The target is a DsrE family protein: MFRQSILNRVSSLCAAFMLAASASAPTLAAEGYDKQKVVYHLNEYGPQKQTAVLRNVQNHLNAVGADNIELAVVMHGNGLSLLLYPDSLSETKMKEANADDQMQARIAGLKQQGVAFKICANTLKGRNVEMDDLYDADDADIVPSGVAEIAKLQAQGYTYLKP

The starting design is an 88-residue minibinder: SSEERAEALIERFEELMKRFAEALEEKNREEAYKVALEMRDVMRELAEIIGNSELIELFAEEAYEFMENYSPDFPFTREEFEELLRSQ

In silico complex, binder last:
């Protein structure tokens, strides 16, 4: 008989606990950080220089939080070597192909954190590079012009960074 | 607004890039030259609106490399082509 009274008290406490939790959620949402929008311009050869750029991107994500930044890396000209498979180099007009296993892992890690890697269509055509020559490249990654994409992103409020 | 103007200029630039590629493929020197000047004028206005003066130099470099790859017998040297894009 008293066992039923105890069960009713437990049920009432759970209901009150659920209501209190619901009341707290809107307050937390109101204290979010302002989002940053940044574009990193990558147009140079040099796997050490390119690695340093990707480390800067990672440090930027760590400092701001990956959910508080819209980050794009625009590759055009010599910068497309970041994605170029070494085995494909001789079929292109590129002088370097820097997408070895270690570089692929860096790129994959940044993509998983929401970094967009944008590919200049003019560079593909001008350097005789095919999409299958590029590590993890998708048609959605292609932009008509790297220069025009930088201008477009800046017009949308992106900060331009060229380390 | 200047943002709306920049978007319109980017759309125009993209259209001009198609015309440039077509002119180079057809070896139509007069059209390629004319389109390159139109693209430069668009990029000059974009550079001013955005406050990024590097866009002009980057455009000149990208356009020359593209032209050289499509039309290696094109009659301009790199210096002549870049001078053309800067002087008008």
């Amino acid at each position: 008989m008293f066992r039923q009274s105890i069960l009713n008290r437990v049920s009432s406490l759970c209901a009150a606990f659920m209501l209190a939790a619901s009341a707290s959620a809107p307050t937390l949402a109101a204290e979010g950080y302002d989002k940053q929008k940044v574009v990193y311009h990558l147009n140079e050869y040099g796997p050490q220089k390119q690695t340093a750029v990707l480390r800067n991107v990672q440090n930027h994500l760590n400092a701001v939080g990956a959910d508080n930044i819209e980050l794009a890396v625009v590759m055009h000209g010599n910068g497309l070597s970041l994605l170029l498979y070494p085995d494909s180099l001789s079929e292109t007009k590129m002088k370097e192909a820097n997408a070895d296993d270690q570089m692929q892992a860096r790129i994959a890690g940044l993509k998983q954190q929401g970094v967009a890697f944008k590919i200049c269509a003019n560079t593909l055509k001008g350097r005789n590079v095919e999409m299958d020559d590029l590590y993890d490249a998708d048609d959605a990654d292609i932009v008509p012009s790297g220069v025009a994409e930088i201008a477009k992103l800046q017009a949308q409020g992106y900060t331009y960074l060229k380390p | 607004s200047s943002e709306e103007r920049a978007e319109a200029l980017i759309e125009r630039f993209e259209e001009l890039m198609k015309r440039f590629a077509e002119a180079l493929e057809e070896k139509n020197r007069e059209e390629a030259y004319k389109v390159a000047l139109e693209m430069r004028d668009v990029m000059r206005e974009l550079a001013e609106i955005i406050g990024n003066s590097e866009l002009i130099e980057l455009f000149a470099e990208e356009a020359y490399e593209f032209m050289e790859n499509y039309s290696p017998d094109f009659p301009f040297t790199r210096e002549e082509f870049e001078e053309l894009l800067r002087s008008q």

The target site combines a nonpolar patch (V147, A148, I150, A151), polar side chains (H41, N43, H76, N122, S145) and basic ones (K93, K125, R127). All structures and binding outcomes here are computed, not measured.

## Round 1: E3D

Problem: Binder E3, in helix 1, grazes target A155. What verdict would you give E3D?

Solution: Unfavourable; predicted binding goes down. D3 has no lasting target contact, and the contacts leave the drop unexplained.

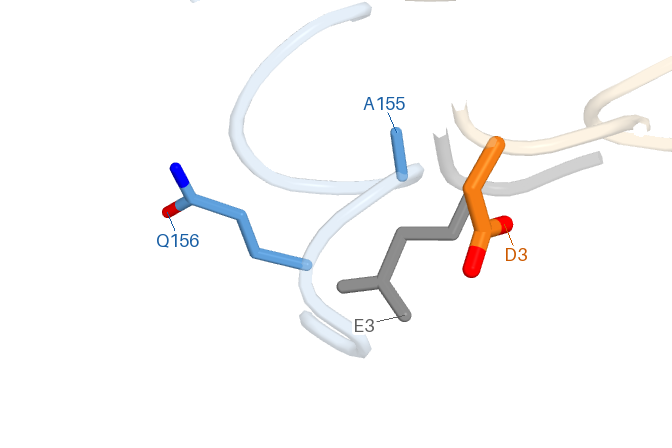
E3D with target A155 and Q156, showing the old side chain in gray, the new in orange and the target in blue. In every panel, a dashed line is a polar contact in that particular model; the description keeps to bonds found in a majority of the models.

## Round 2: E26A+L58D

Problem: Binder E26 (helix 1) has no stable target partner, while L58 (helix 3) rests against target H41 and V147. Is E26A+L58D worse than the running best?

Solution: No, it's predicted to be better, and both replacements are kept. A26 remains unengaged, while D58 hydrogen-bonds to target H41 and N43 and touches H76. A carboxylate probably suits these polar neighbours, though neither replacement is tested alone.

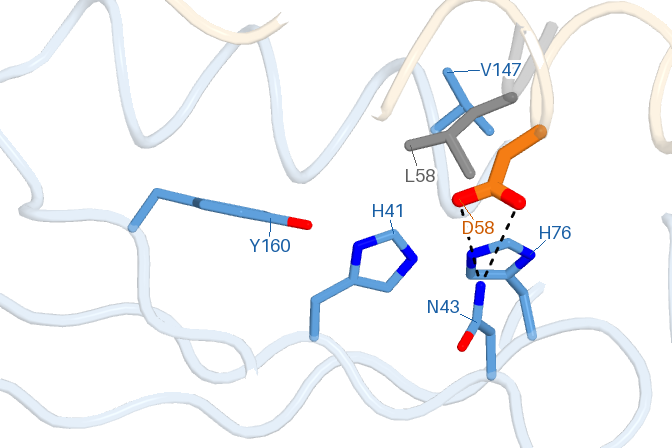
L58D with target H41, N43 and H76.

## Round 3: E62L+F66L

Problem: In helix 3, binder E62 hydrogen-bonds to target N122, S145 and the V147 backbone, and binder F66 leans on N122. What happens with E62L+F66L?

Solution: Predicted binding gets much weaker. The binder cannot be placed reliably. Leucine's inability to make those hydrogen bonds may matter, as may losing the ring.

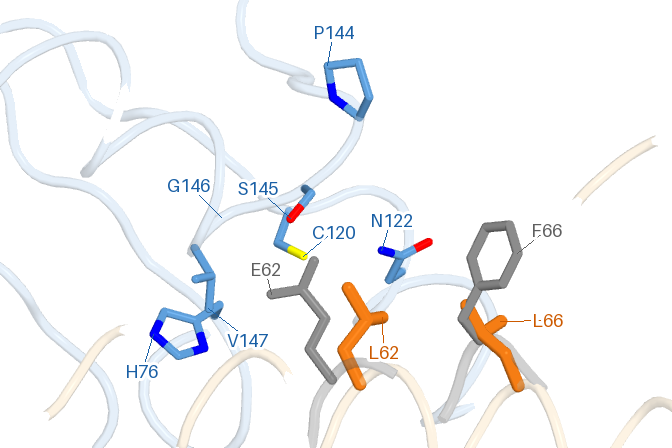
E62L+F66L overlaid on the earlier pose, with target N122, S145 and V147.

## Round 4: M43I+D58H+E62K

Problem: Binder M43 (helix 2) touches target V147, while binder D58 and E62 bond to the site's polar groups. Would M43I+D58H+E62K lose grip?

Solution: Yes, its predicted grip would loosen greatly. No dependable complex emerges. Removing two hydrogen-bonding acids is a plausible cause, but the three effects cannot be separated.

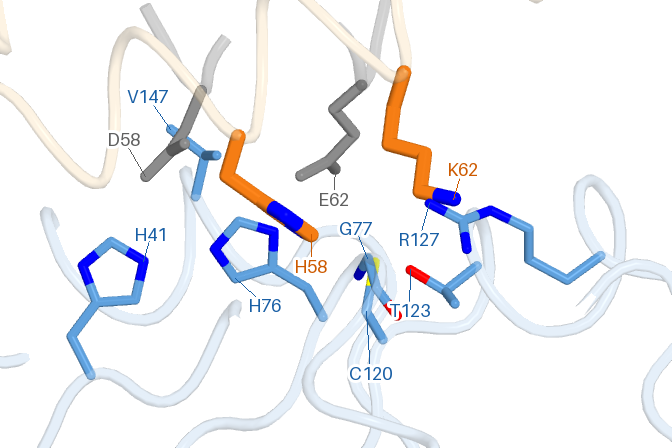
D58H and E62K overlaid on the earlier pose, with target H41, H76 and V147.

## Round 5: E62H

Problem: Binder E62 bonds to target N122, S145 and V147. What verdict would you give E62H alone?

Solution: Unfavourable; computed binding falls sharply. The binder's placement is uncertain. Histidine is polar too, so this position seems to need a carboxylate specifically.

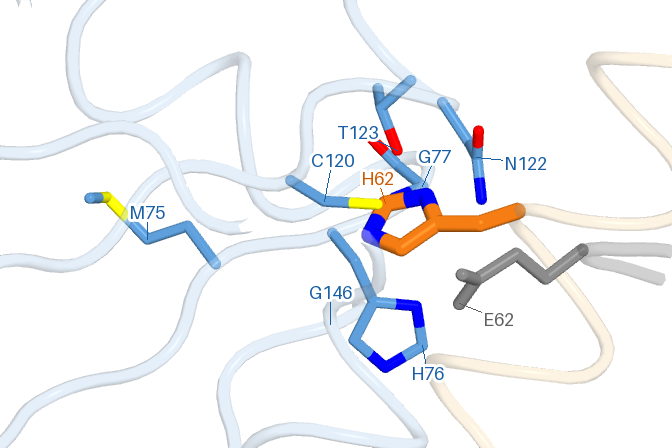
E62H overlaid on the earlier pose, with target C120, N122 and G146.

## Round 6: I10L

Problem: Binder I10, in helix 1, lies against target K152. Is I10L worse than the running best?

Solution: No, its predicted binding is better, and it is kept. L10 touches the same lysine; its different branching may fit better, but the contacts don't say why.

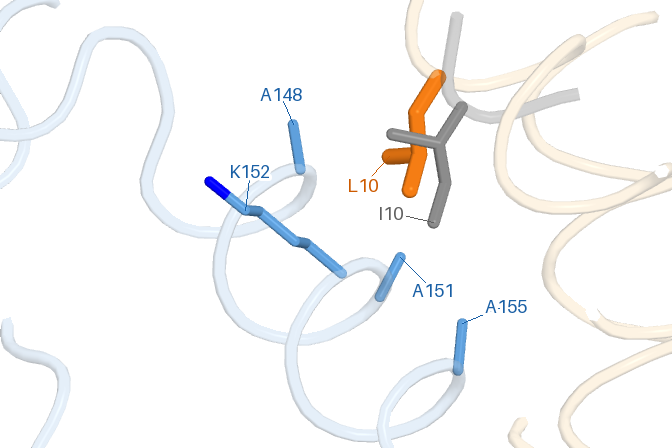
I10L with target A151 and K152.

## Round 7: E54R+F66A

Problem: In helix 3, binder E54 brushes target Y160 and K162, and binder F66 meets target N122. What happens with E54R+F66A?

Solution: Modelled binding gets far weaker. R54 lies against Y160 and the likewise positive K162, while A66 loses touch with the target. Lost packing or repulsion could contribute; this round cannot distinguish them.

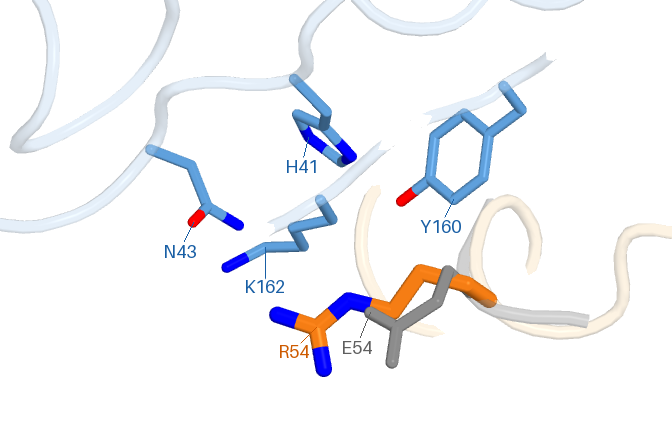
E54R with target Y160 and K162.

## Round 8: I50L

Problem: Binder I50, in helix 2, covers target A151, Q154 and A155. Would I50L lose grip?

Solution: No, its predicted grip stays about the same, and the running best stands. L50 keeps those partners, as suits a similar nonpolar side chain, and binder L10 gains target A151.

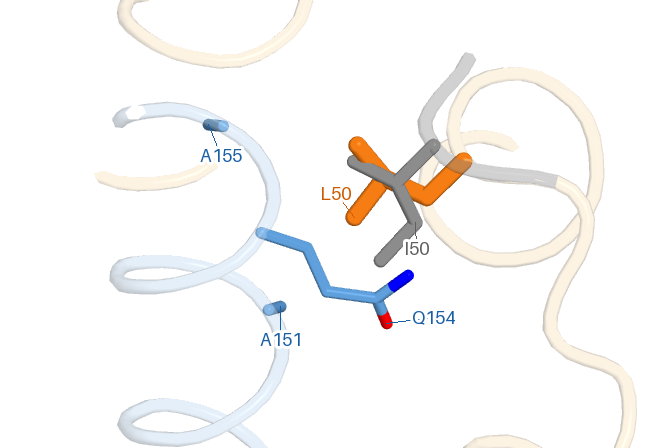
I50L with target A151, Q154 and A155.

## Round 9: F13Y+I50L

Problem: Binder F13 (helix 1) sits on target A148, and binder I50 on target A151, Q154 and A155. What verdict would you give F13Y+I50L?

Solution: Favourable; predicted binding goes up, and both carry forward. Y13 retains A148, L50 adds a backbone hydrogen bond to Q154, and binder L10 reaches A151. Since I50L alone is neutral, tyrosine probably helps, by itself or together with leucine.

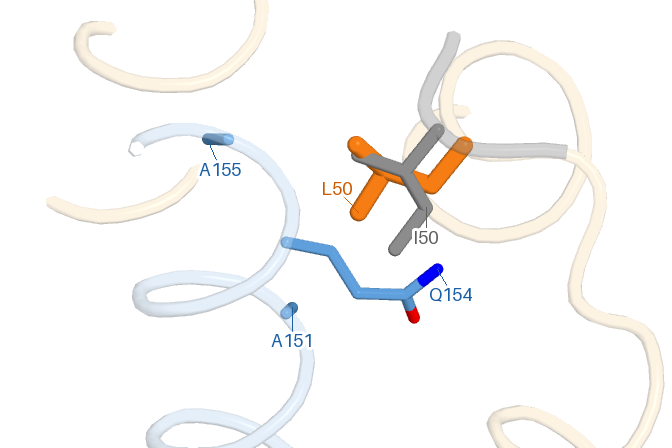
I50L beside target A151, Q154 and A155.

## Round 10: E62F

Problem: Binder E62 now bonds to the target backbone at G146 and V147, besides N122 and S145. Is E62F worse than the running best?

Solution: Yes, it's predicted to be far worse. No trustworthy arrangement is found, probably because a bulky ring cannot replace those hydrogen bonds.

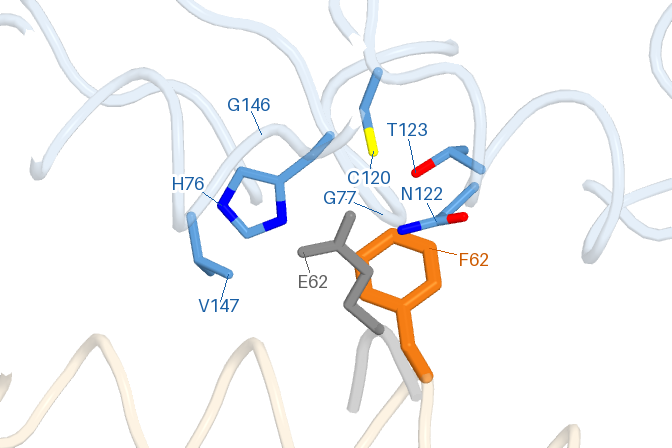
E62F overlaid on the earlier pose, with target N122, G146 and V147.

## Round 11: E65D

Problem: Binder E65, in helix 3, forms a salt bridge with target R127. What happens if we go with E65D?

Solution: Predicted binding improves, so D65 stays. It preserves the bridge and also nestles against R127, suggesting that the shorter acid fits more snugly.

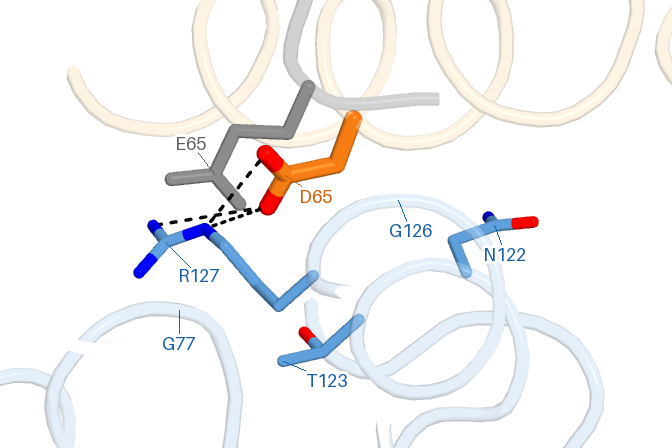
E65D with target N122 and R127.

## Round 12: E54R+E62D+N69G

Problem: Along helix 3, binder E54 now salt-bridges target K162, binder E62 holds its hydrogen bonds, and binder N69 touches target K125. Would E54R+E62D+N69G lose grip?

Solution: No, its predicted grip would tighten, and all three are kept. R54 touches target Y160 and K162 despite the like charge. D62 bonds to target N122 and S145 but loses the backbone bonds, and G69 only skims target K125 and G126.

Elsewhere, target A148 trades binder L10 for M43, and binder D65 gains target N122. These contacts don't readily explain the gain, but tolerance of R54 points toward F66A as round 7's problem.

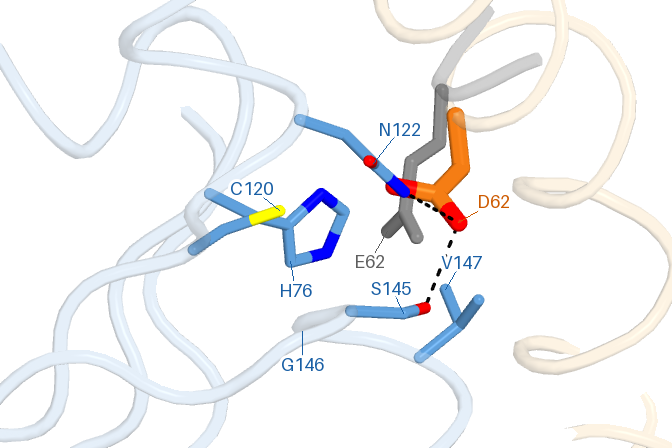
E62D with target N122, S145 and V147.

## Round 13: M43T+N52H+E61N

Problem: Binder M43 covers target V147 and A148, binder loop residue N52 hydrogen-bonds to target Q154, and binder E61 (helix 3) salt-bridges target R127. What verdict would you give M43T+N52H+E61N?

Solution: Unfavourable; expected binding drops steeply. T43 and N61 disengage, H52 retains only target Y160, and binder L50 loses its bond to Q154. Any of these losses could be responsible, and new contacts elsewhere apparently fail to compensate.

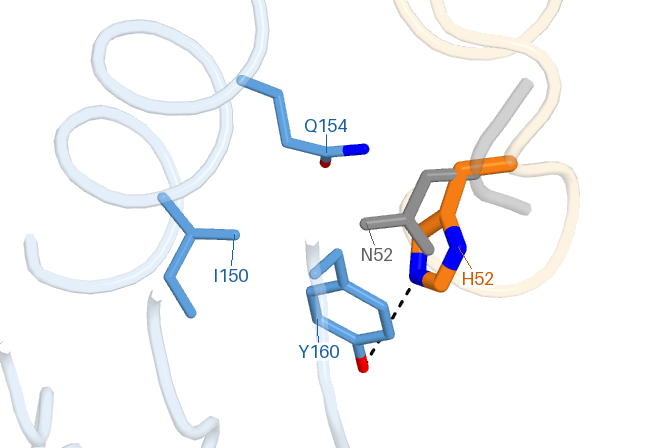
N52H with target I150, Q154 and Y160.

## Round 14: E68V

Problem: Binder E68, in helix 3, salt-bridges target K93 and touches G126. Is E68V worse than the running best?

Solution: No, they're predicted to be comparable, and E68 stays. V68 keeps the G126 contact without the bridge, which therefore seems dispensable.

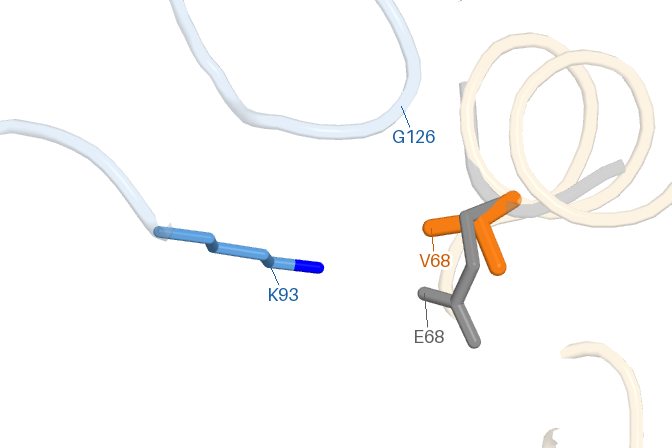
E68V with target K93 and G126.

## Round 15: D62E

Problem: Binder D62 bonds to target N122 and S145. What happens with D62E?

Solution: Nothing really; computed binding is roughly unchanged, and D62 stays. E62 regains the target backbone bonds, perhaps offset as binder D65 loses target N122 and binder Y70 loses its bond to target K125. Round 12's gain may thus owe more to R54 or G69.

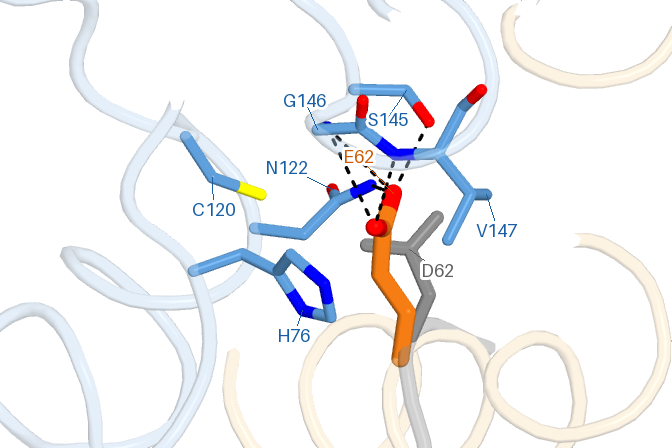
D62E with target N122, S145, G146 and V147.

## Round 16: L55M+D62R

Problem: In helix 3, binder L55 rests on target V147, I150 and A151, while binder D62 bonds to target N122 and S145. Would L55M+D62R lose grip?

Solution: Yes, its modelled grip would loosen drastically. The binder has no convincing placement. Arginine probably mismatches the target's hydrogen-bond donors, while methionine's share is unknown.

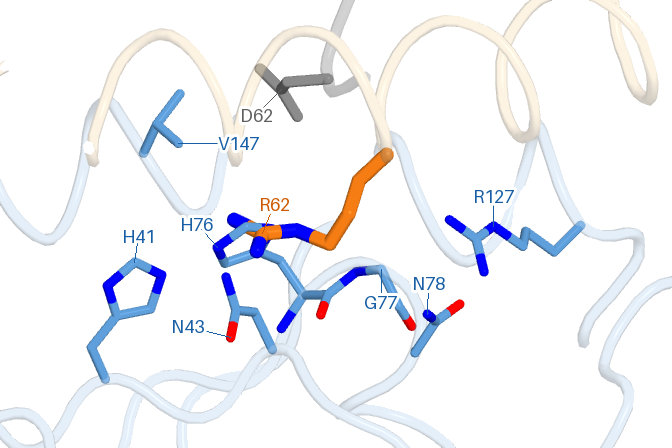
D62R overlaid on the earlier pose, with target H76, R127 and V147.

## What the target wants

The overall best, from round 12, is predicted to bind far better than the start: SSEERAEALLERYEELMKRFAEALEAKNREEAYKVALEMRDVMRELAEILGNSRLIEDFAEDAYDFMEGYSPDFPFTREEFEELLRSQ

It carries I10L+F13Y+E26A+I50L+E54R+L58D+E62D+E65D+N69G, and its interface is modelled with confidence.

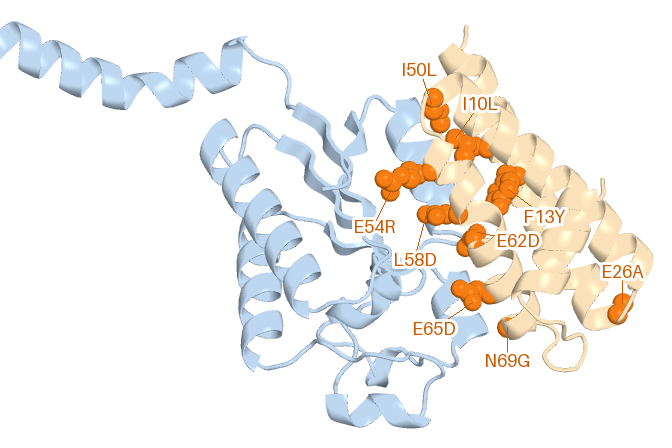
The final complex, with the target pale blue, the binder pale orange and changed side chains as orange spheres.

The predictions favour acids along binder helix 3: aspartate at 58 for target H41, N43 and H76, either acid at 62 for target N122 and S145, and aspartate at 65 for target R127. Around the nonpolar patch they favour binder L10 and Y13, alongside M43, L55 and an aliphatic residue at 50. The acid at binder 68 appears optional.

Above all, avoid losing the carboxylate at binder 62: every variant without it is predicted to bind far worse. Binder M43, N52, E61 and F66 also look worth preserving, though that evidence comes only from combined replacements.